# Fitting a helical minibinder to a Roadblock/LAMTOR2 domain

How does a small protein hold on to a surface that offers mostly short, nonpolar side chains? That was the problem at this site on a Roadblock/LAMTOR2 domain-containing protein from Nitrososphaerota. A helical stretch rich in alanine, valine and isoleucine lay beside a tyrosine, a glutamate and a polar loop. Covering it meant burying hydrocarbon without stranding polar groups away from water.

The target sequence: MADIQTPSPELQSLLEEVIRVSRGSVEVAIVSKPDGTPVAQVNASSVGAEYLGAAISAISGVVSSILEVMHIGDYRRIVVELDGKRYLFIFQYRGDVVALITKLNPNLGFVNLLLDLYFKEEETIEEL

The starting binder, 64 residues long: MTKEEREKLVEEQRKDFDDLLEALKKLVRSFDGILSDEEVEKIIKKAADINEGGFKRFLDAIDN

All structures here were computer models, and every binding outcome was predicted from them, not measured. The binder met the target with two helices. Each variant was compared with the baseline, the best design up to that point.

## L27H, R57N and A61I

The binder's Arg57 hydrogen-bonded to the target loop at Asp35, Gly36 and Thr37 and formed a salt bridge with target Glu50. Binder Leu27 only grazed target Val62 and Ile66, as did binder Ala61 with Glu50. Editing all three gave a far poorer predicted binder, with no reliable placement on the target. Asparagine lacks arginine's reach and charge, but any of the edits could have contributed.

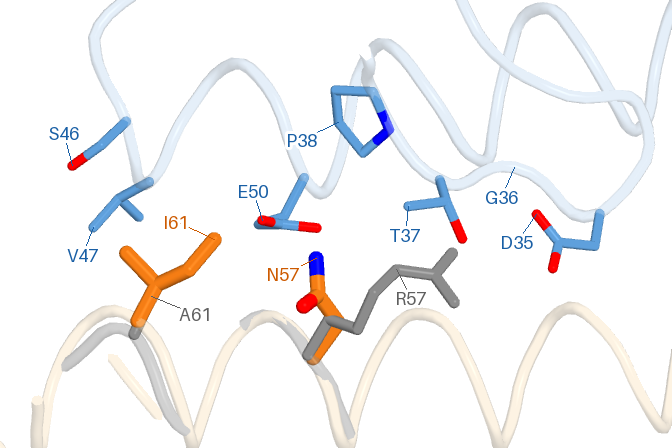
R57N and A61I, overlaid on the baseline pose near target Asp35, Thr37 and Glu50, with old side chains gray, new ones orange and target residues blue. Here and below, any dashes link polar atoms that lie close in one sampled model; a bond that most other predictions lack is treated as absent in the text.

## L24K, I50H and G54P

Binder Leu24 rested against target Ala58, Ile59 and Val62, while binder Ile50 covered target Asp35, Ala54, Ser57 and Ala58. Binder Gly54 brushed target Glu50 and Ala54. The variant ranked far worse, and its position was uncertain. Polar groups on a greasy surface and a proline within a helix were both plausible causes.

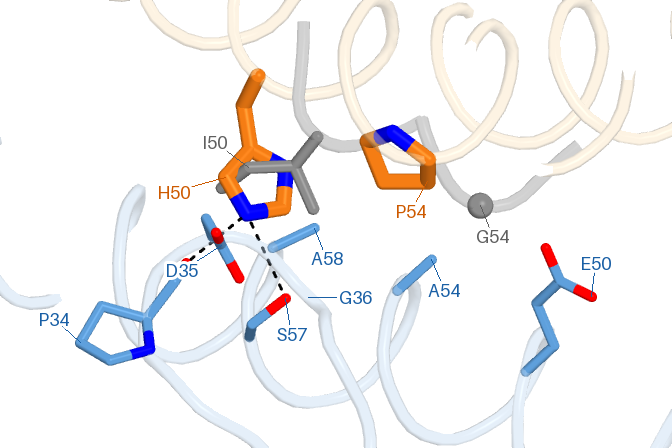
I50H and G54P near target Asp35, Ala54, Ser57 and Ala58.

## Q13E, D16R and F31L

Binder Asp16 lay against target Tyr51, which binder Gln13 scarcely reached, and binder Phe31 covered target Ile66 and Met70. The modelled interface deteriorated. Binder Arg16 and Lys46 gained hydrogen bonds, to the backbone of target Val47 and to target Ser65 respectively. However, Leu31 no longer reached Met70, and other binder residues lost contact with target Val62 and Val47. The new bonds apparently did not repay the lost packing.

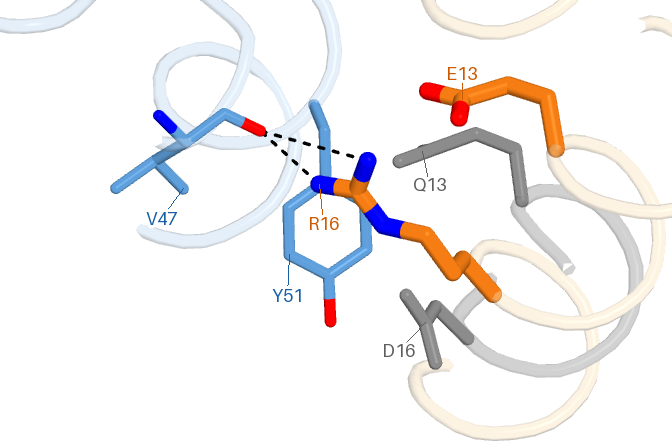
D16R and Q13E beside target Val47 and Tyr51.

## F17Y, L20M and V28N

On the binder's first helix, Phe17 met target Tyr51, Leu20 met Tyr51 and Ala55, and Val28 met Val62. Together these edits were predicted to be severely damaging, leaving no dependable binding arrangement. Added polarity on a nonpolar face may have been responsible.

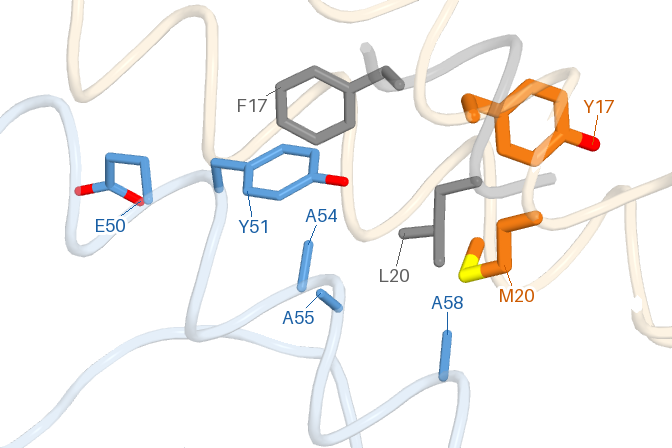
L20M and F17Y, overlaid on the baseline pose near target Tyr51, Ala54 and Ala55.

## F17L, E39H and R57L

These edits replaced the binder's Phe17 at target Tyr51, its Glu39 at target Val69, and its Arg57 at the target loop and Glu50. The variant was greatly inferior by the score and could not be placed with confidence. Leucine cannot make arginine's polar bonds, though that loss was not tested alone.

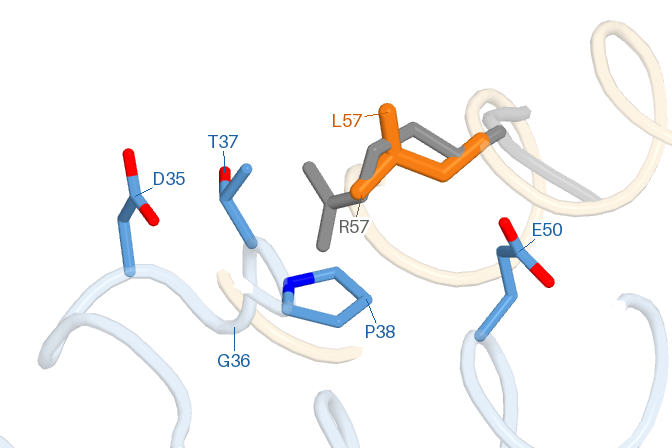
R57L beside target Asp35, Gly36, Thr37 and Glu50.

## F17V, E39F and I50V

Binder Phe17 and Glu39, the partners of target Tyr51 and Val69, changed here along with binder Ile50, which sat over target Ala54 and Ala58. The result ranked much worse, without a trustworthy pose. The two smaller valines may have left gaps.

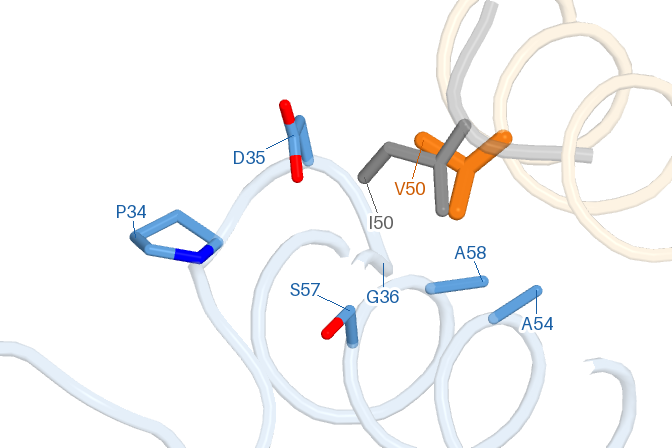
I50V near target Asp35, Ala54, Ser57 and Ala58.

## D16L, L35M and I50L

Binder Asp16 touched target Tyr51, binder Leu35 touched target Val69, and binder Ile50 spanned target Asp35, Ala54, Ser57 and Ala58. This combination was a poorer predicted binder. Leu16 and Met35 kept their partners, but Leu50 let go of Ala54 and Ser57. Despite some new packing elsewhere, binder Arg57 lost its salt bridge and its hydrogen bond to target Gly36. Isoleucine's branching may have mattered, although three edits left the cause open.

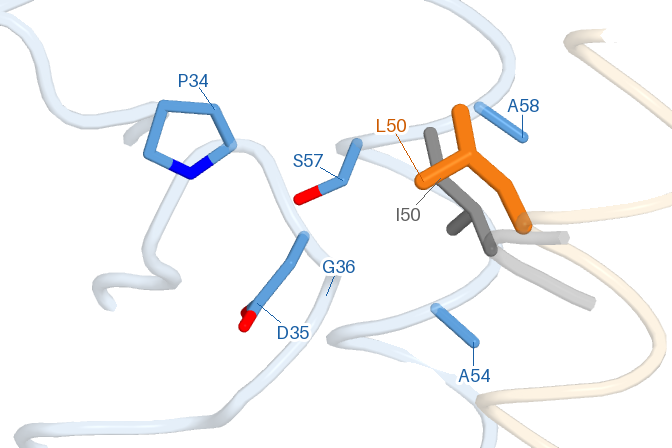
I50L near target Asp35, Gly36, Ala54 and Ala58.

## L27F

The binder's Leu27 made only glancing contact with target Val62 and Ile66. With phenylalanine there, the modelled interface improved, and L27F entered the baseline. The ring settled against both residues, probably filling space that leucine left open. This evidently outweighed binder Leu24 losing target Val62 and binder Phe31 losing target Met70.

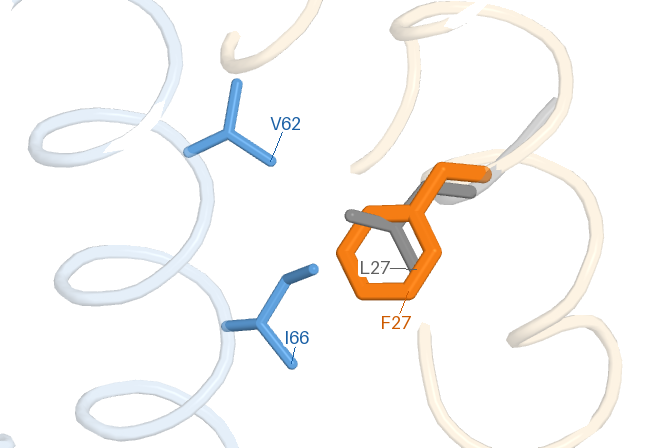
L27F beside target Val62 and Ile66.

## L20H

Binder Leu20 nestled against target Tyr51 and Ala55. Histidine in its place was predicted to be highly damaging. It touched the same residues, so the contacts alone did not explain the drop. Burying the ring's polar nitrogens may have been costly.

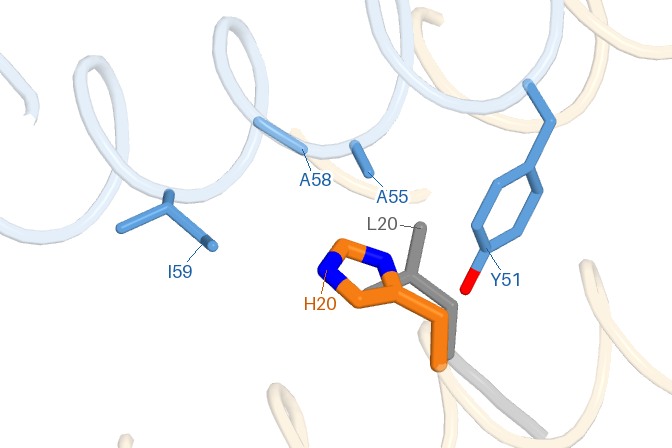
L20H among target Tyr51, Ala55, Ala58 and Ile59.

## Q13S, R57L and F58M

Binder Gln13 skimmed target Val47 and Tyr51, binder Phe58 leaned on Val47, and binder Arg57 linked the target loop to Glu50. The modelled interface deteriorated sharply. Ser13 fell out of contact, while Met58 spread onto target Glu50 and Tyr51. Leu57 still touched target Thr37, but the hydrogen bonds and salt bridge were gone, a likely though unisolated cause.

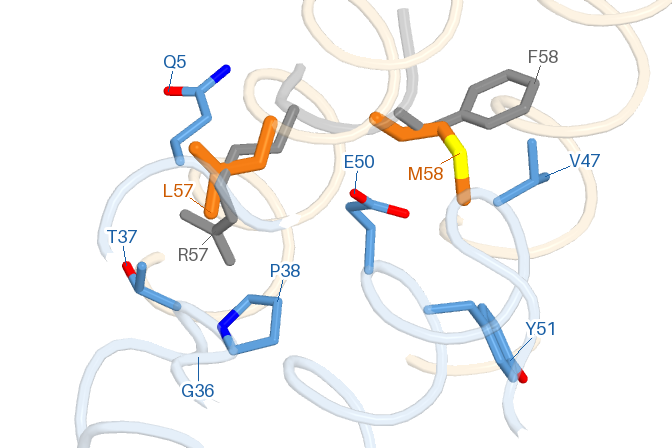
R57L and F58M near target Thr37, Val47, Glu50 and Tyr51.

## I43V

The binder's Ile43 sat against target Val62 and Ser65. Trimming it by one carbon produced a much poorer predicted binder. Valine kept both partners, so any explanation was indirect: perhaps it filled the space less snugly, or supported the helix less well.

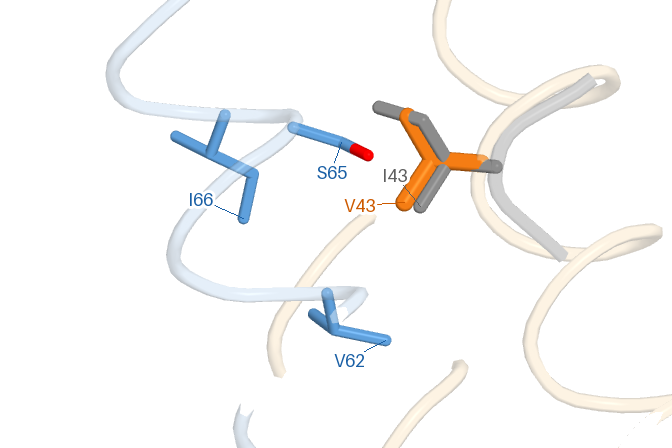
I43V beside target Val62, Ser65 and Ile66.

## L35G, I50M and G53S

Leu35, in the binder's loop, met target Val69, and binder Ile50 covered the patch around target Ala54 and Ala58. Binder Gly53 had no consistent partner. This variant ranked far worse and lacked a credible docked position. A looser loop or an altered fit at position 50 could have contributed.

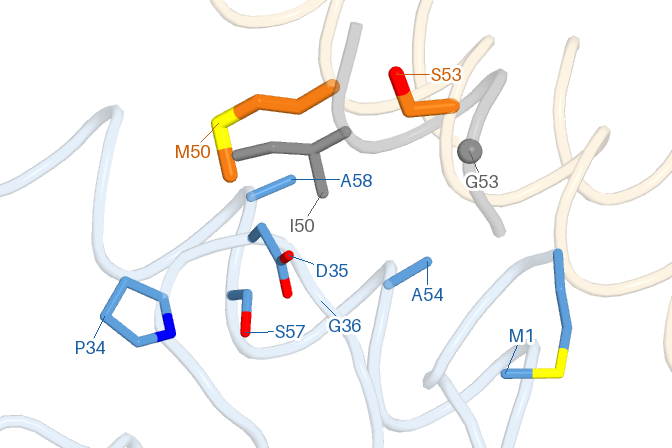
I50M and G53S near target Asp35, Gly36, Ala54 and Ser57.

## L24R

Binder Leu24 now lay on target Ala58 and Ile59. By the score, arginine was far inferior, and no convincing complex emerged. As with the earlier lysine, a charge facing hydrocarbon would probably give up water without finding a partner.

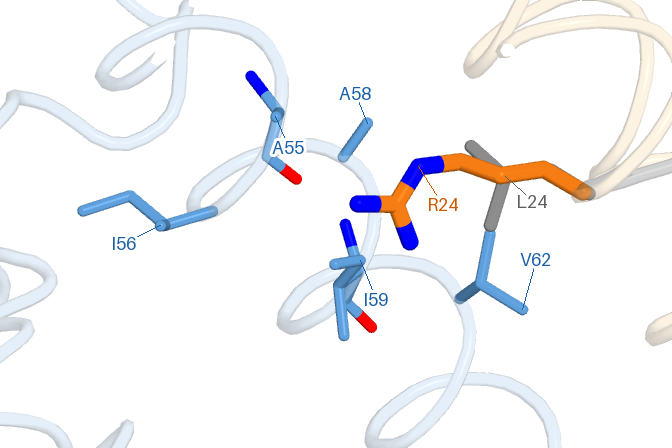
L24R, overlaid on the baseline pose near target Ala55, Ala58, Ile59 and Val62.

## A61K

In this baseline, binder Ala61 made no lasting contact with the target. Lysine was predicted to be advantageous, and A61K was carried forward. It formed a salt bridge with target Glu50 and a hydrogen bond with target Ser46. Here, at the edge of the site, a long positive side chain could presumably find partners while staying partly in water.

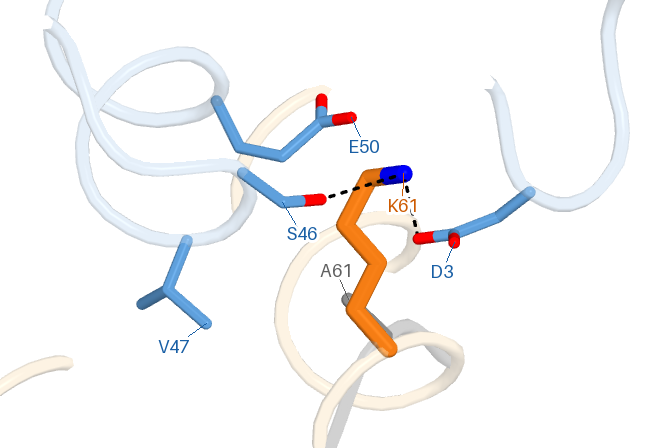
A61K near target Ser46, Val47 and Glu50.

## Q13M, D16E and L35V

Binder Gln13 lightly touched target Tyr51, binder Asp16 rested on it, and binder Leu35 rested on target Val69. The variant was superior by the score, so all three edits joined the baseline. Met13 and Glu16 both lay against Tyr51, while Val35 drew back from Val69 and binder Lys61 lost its hydrogen bond to target Ser46. Better coverage of the tyrosine was a plausible reason, but no single edit could be credited.

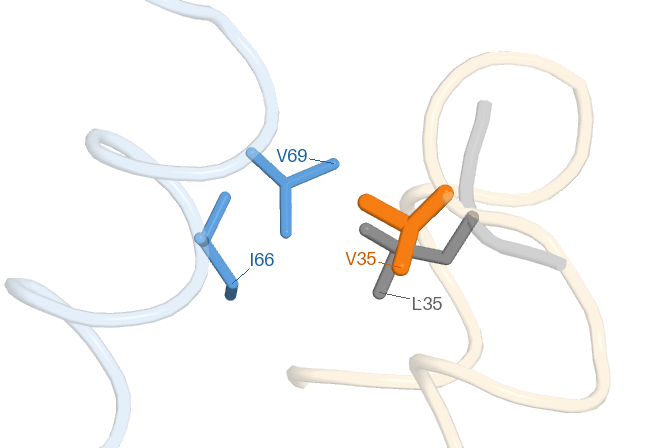
L35V beside target Ile66 and Val69.

## I50R

Binder Ile50 still bridged target Asp35, Ala54, Ser57 and Ala58. Arginine proved a far poorer predicted binder. It hydrogen-bonded to the backbone of target Pro34 but abandoned Asp35 and Ala54, and binder Arg57 lost its hydrogen bonds to target Gly36 and Thr37. The longer, charged side chain seemed to disturb its neighbour's hold on the loop.

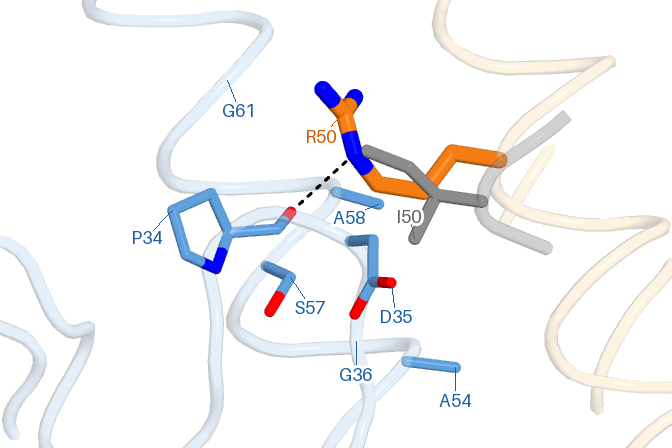
I50R near target Pro34, Asp35, Gly36, Ser57 and Ala58.

## K46Q

The binder's Lys46 donated a hydrogen bond to target Ser65. Glutamine was predicted to be tolerated, with no clear gain, and the baseline stayed. Gln46 hardly reached the serine, suggesting that this bond contributed little.

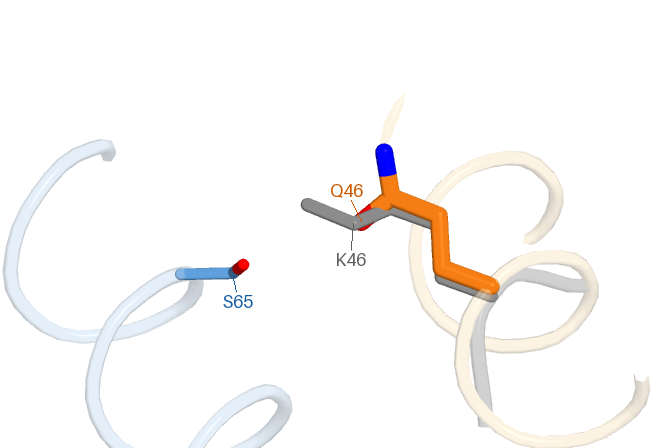
K46Q beside target Ser65.

## E39A

Binder Glu39 lay alongside target Val69. The alanine variant ranked about the same and was not adopted. Ala39 kept the contact, and binder Val35 also closed onto Val69, so the carboxylate appeared dispensable.

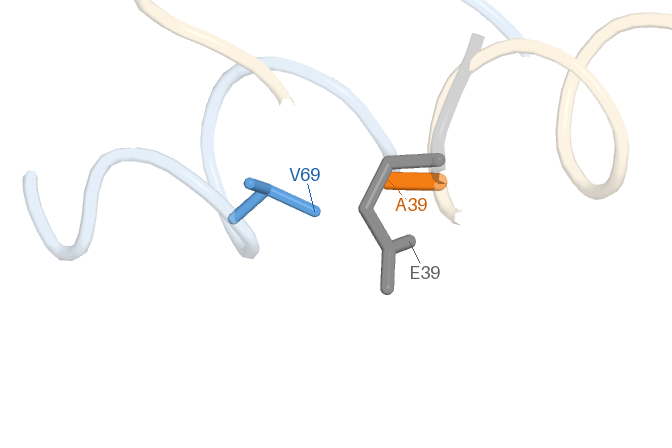
E39A beside target Val69.

## What this target wants from a binder

The best design carried Q13M, D16E, L27F, L35V and A61K, and it ranked far better than the start, with a confidently modelled interface.

Its sequence: MTKEEREKLVEEMRKEFDDLLEALKKFVRSFDGIVSDEEVEKIIKKAADINEGGFKRFLDKIDN

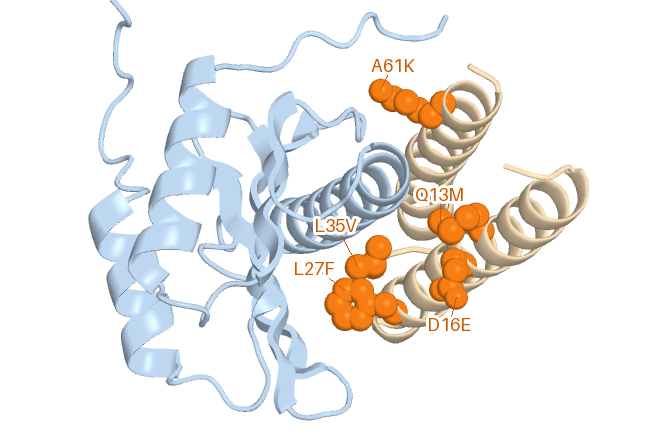
The whole final complex, with the target pale blue, the binder pale orange and side chains that differ from the start shown as orange spheres.

The predictions favored a closely fitted nonpolar face. That meant binder Leu20 over target Ala55, Leu24 over Ala58 and Ile59, and the larger Phe27 ring over Val62 and Ile66, flanked by binder Val28 and Phe31. On the second helix, they favored isoleucine at binder position 43, against target Val62 and Ser65, and at position 50, against target Ala54 and Ala58. Binder Met13, Glu16 and Phe17 covered target Tyr51, and binder Phe58 and Ile62 covered target Val47, though none of these was tested alone.

Positive charge was favored near target Glu50. Binder Arg57 paired with it and bonded to the target loop, and every variant lacking that arginine ranked far worse, always with other edits present. Lysine helped at binder position 61, although only its packing against Glu50 remained in the final model. Binder positions 39 and 46 accepted alanine and glutamine, respectively.

The predictions argued against histidine at binder position 20, arginine at 24 or 50, and shortening Ile43. They also suggested avoiding new hydrogen bonds that come at the expense of existing packing.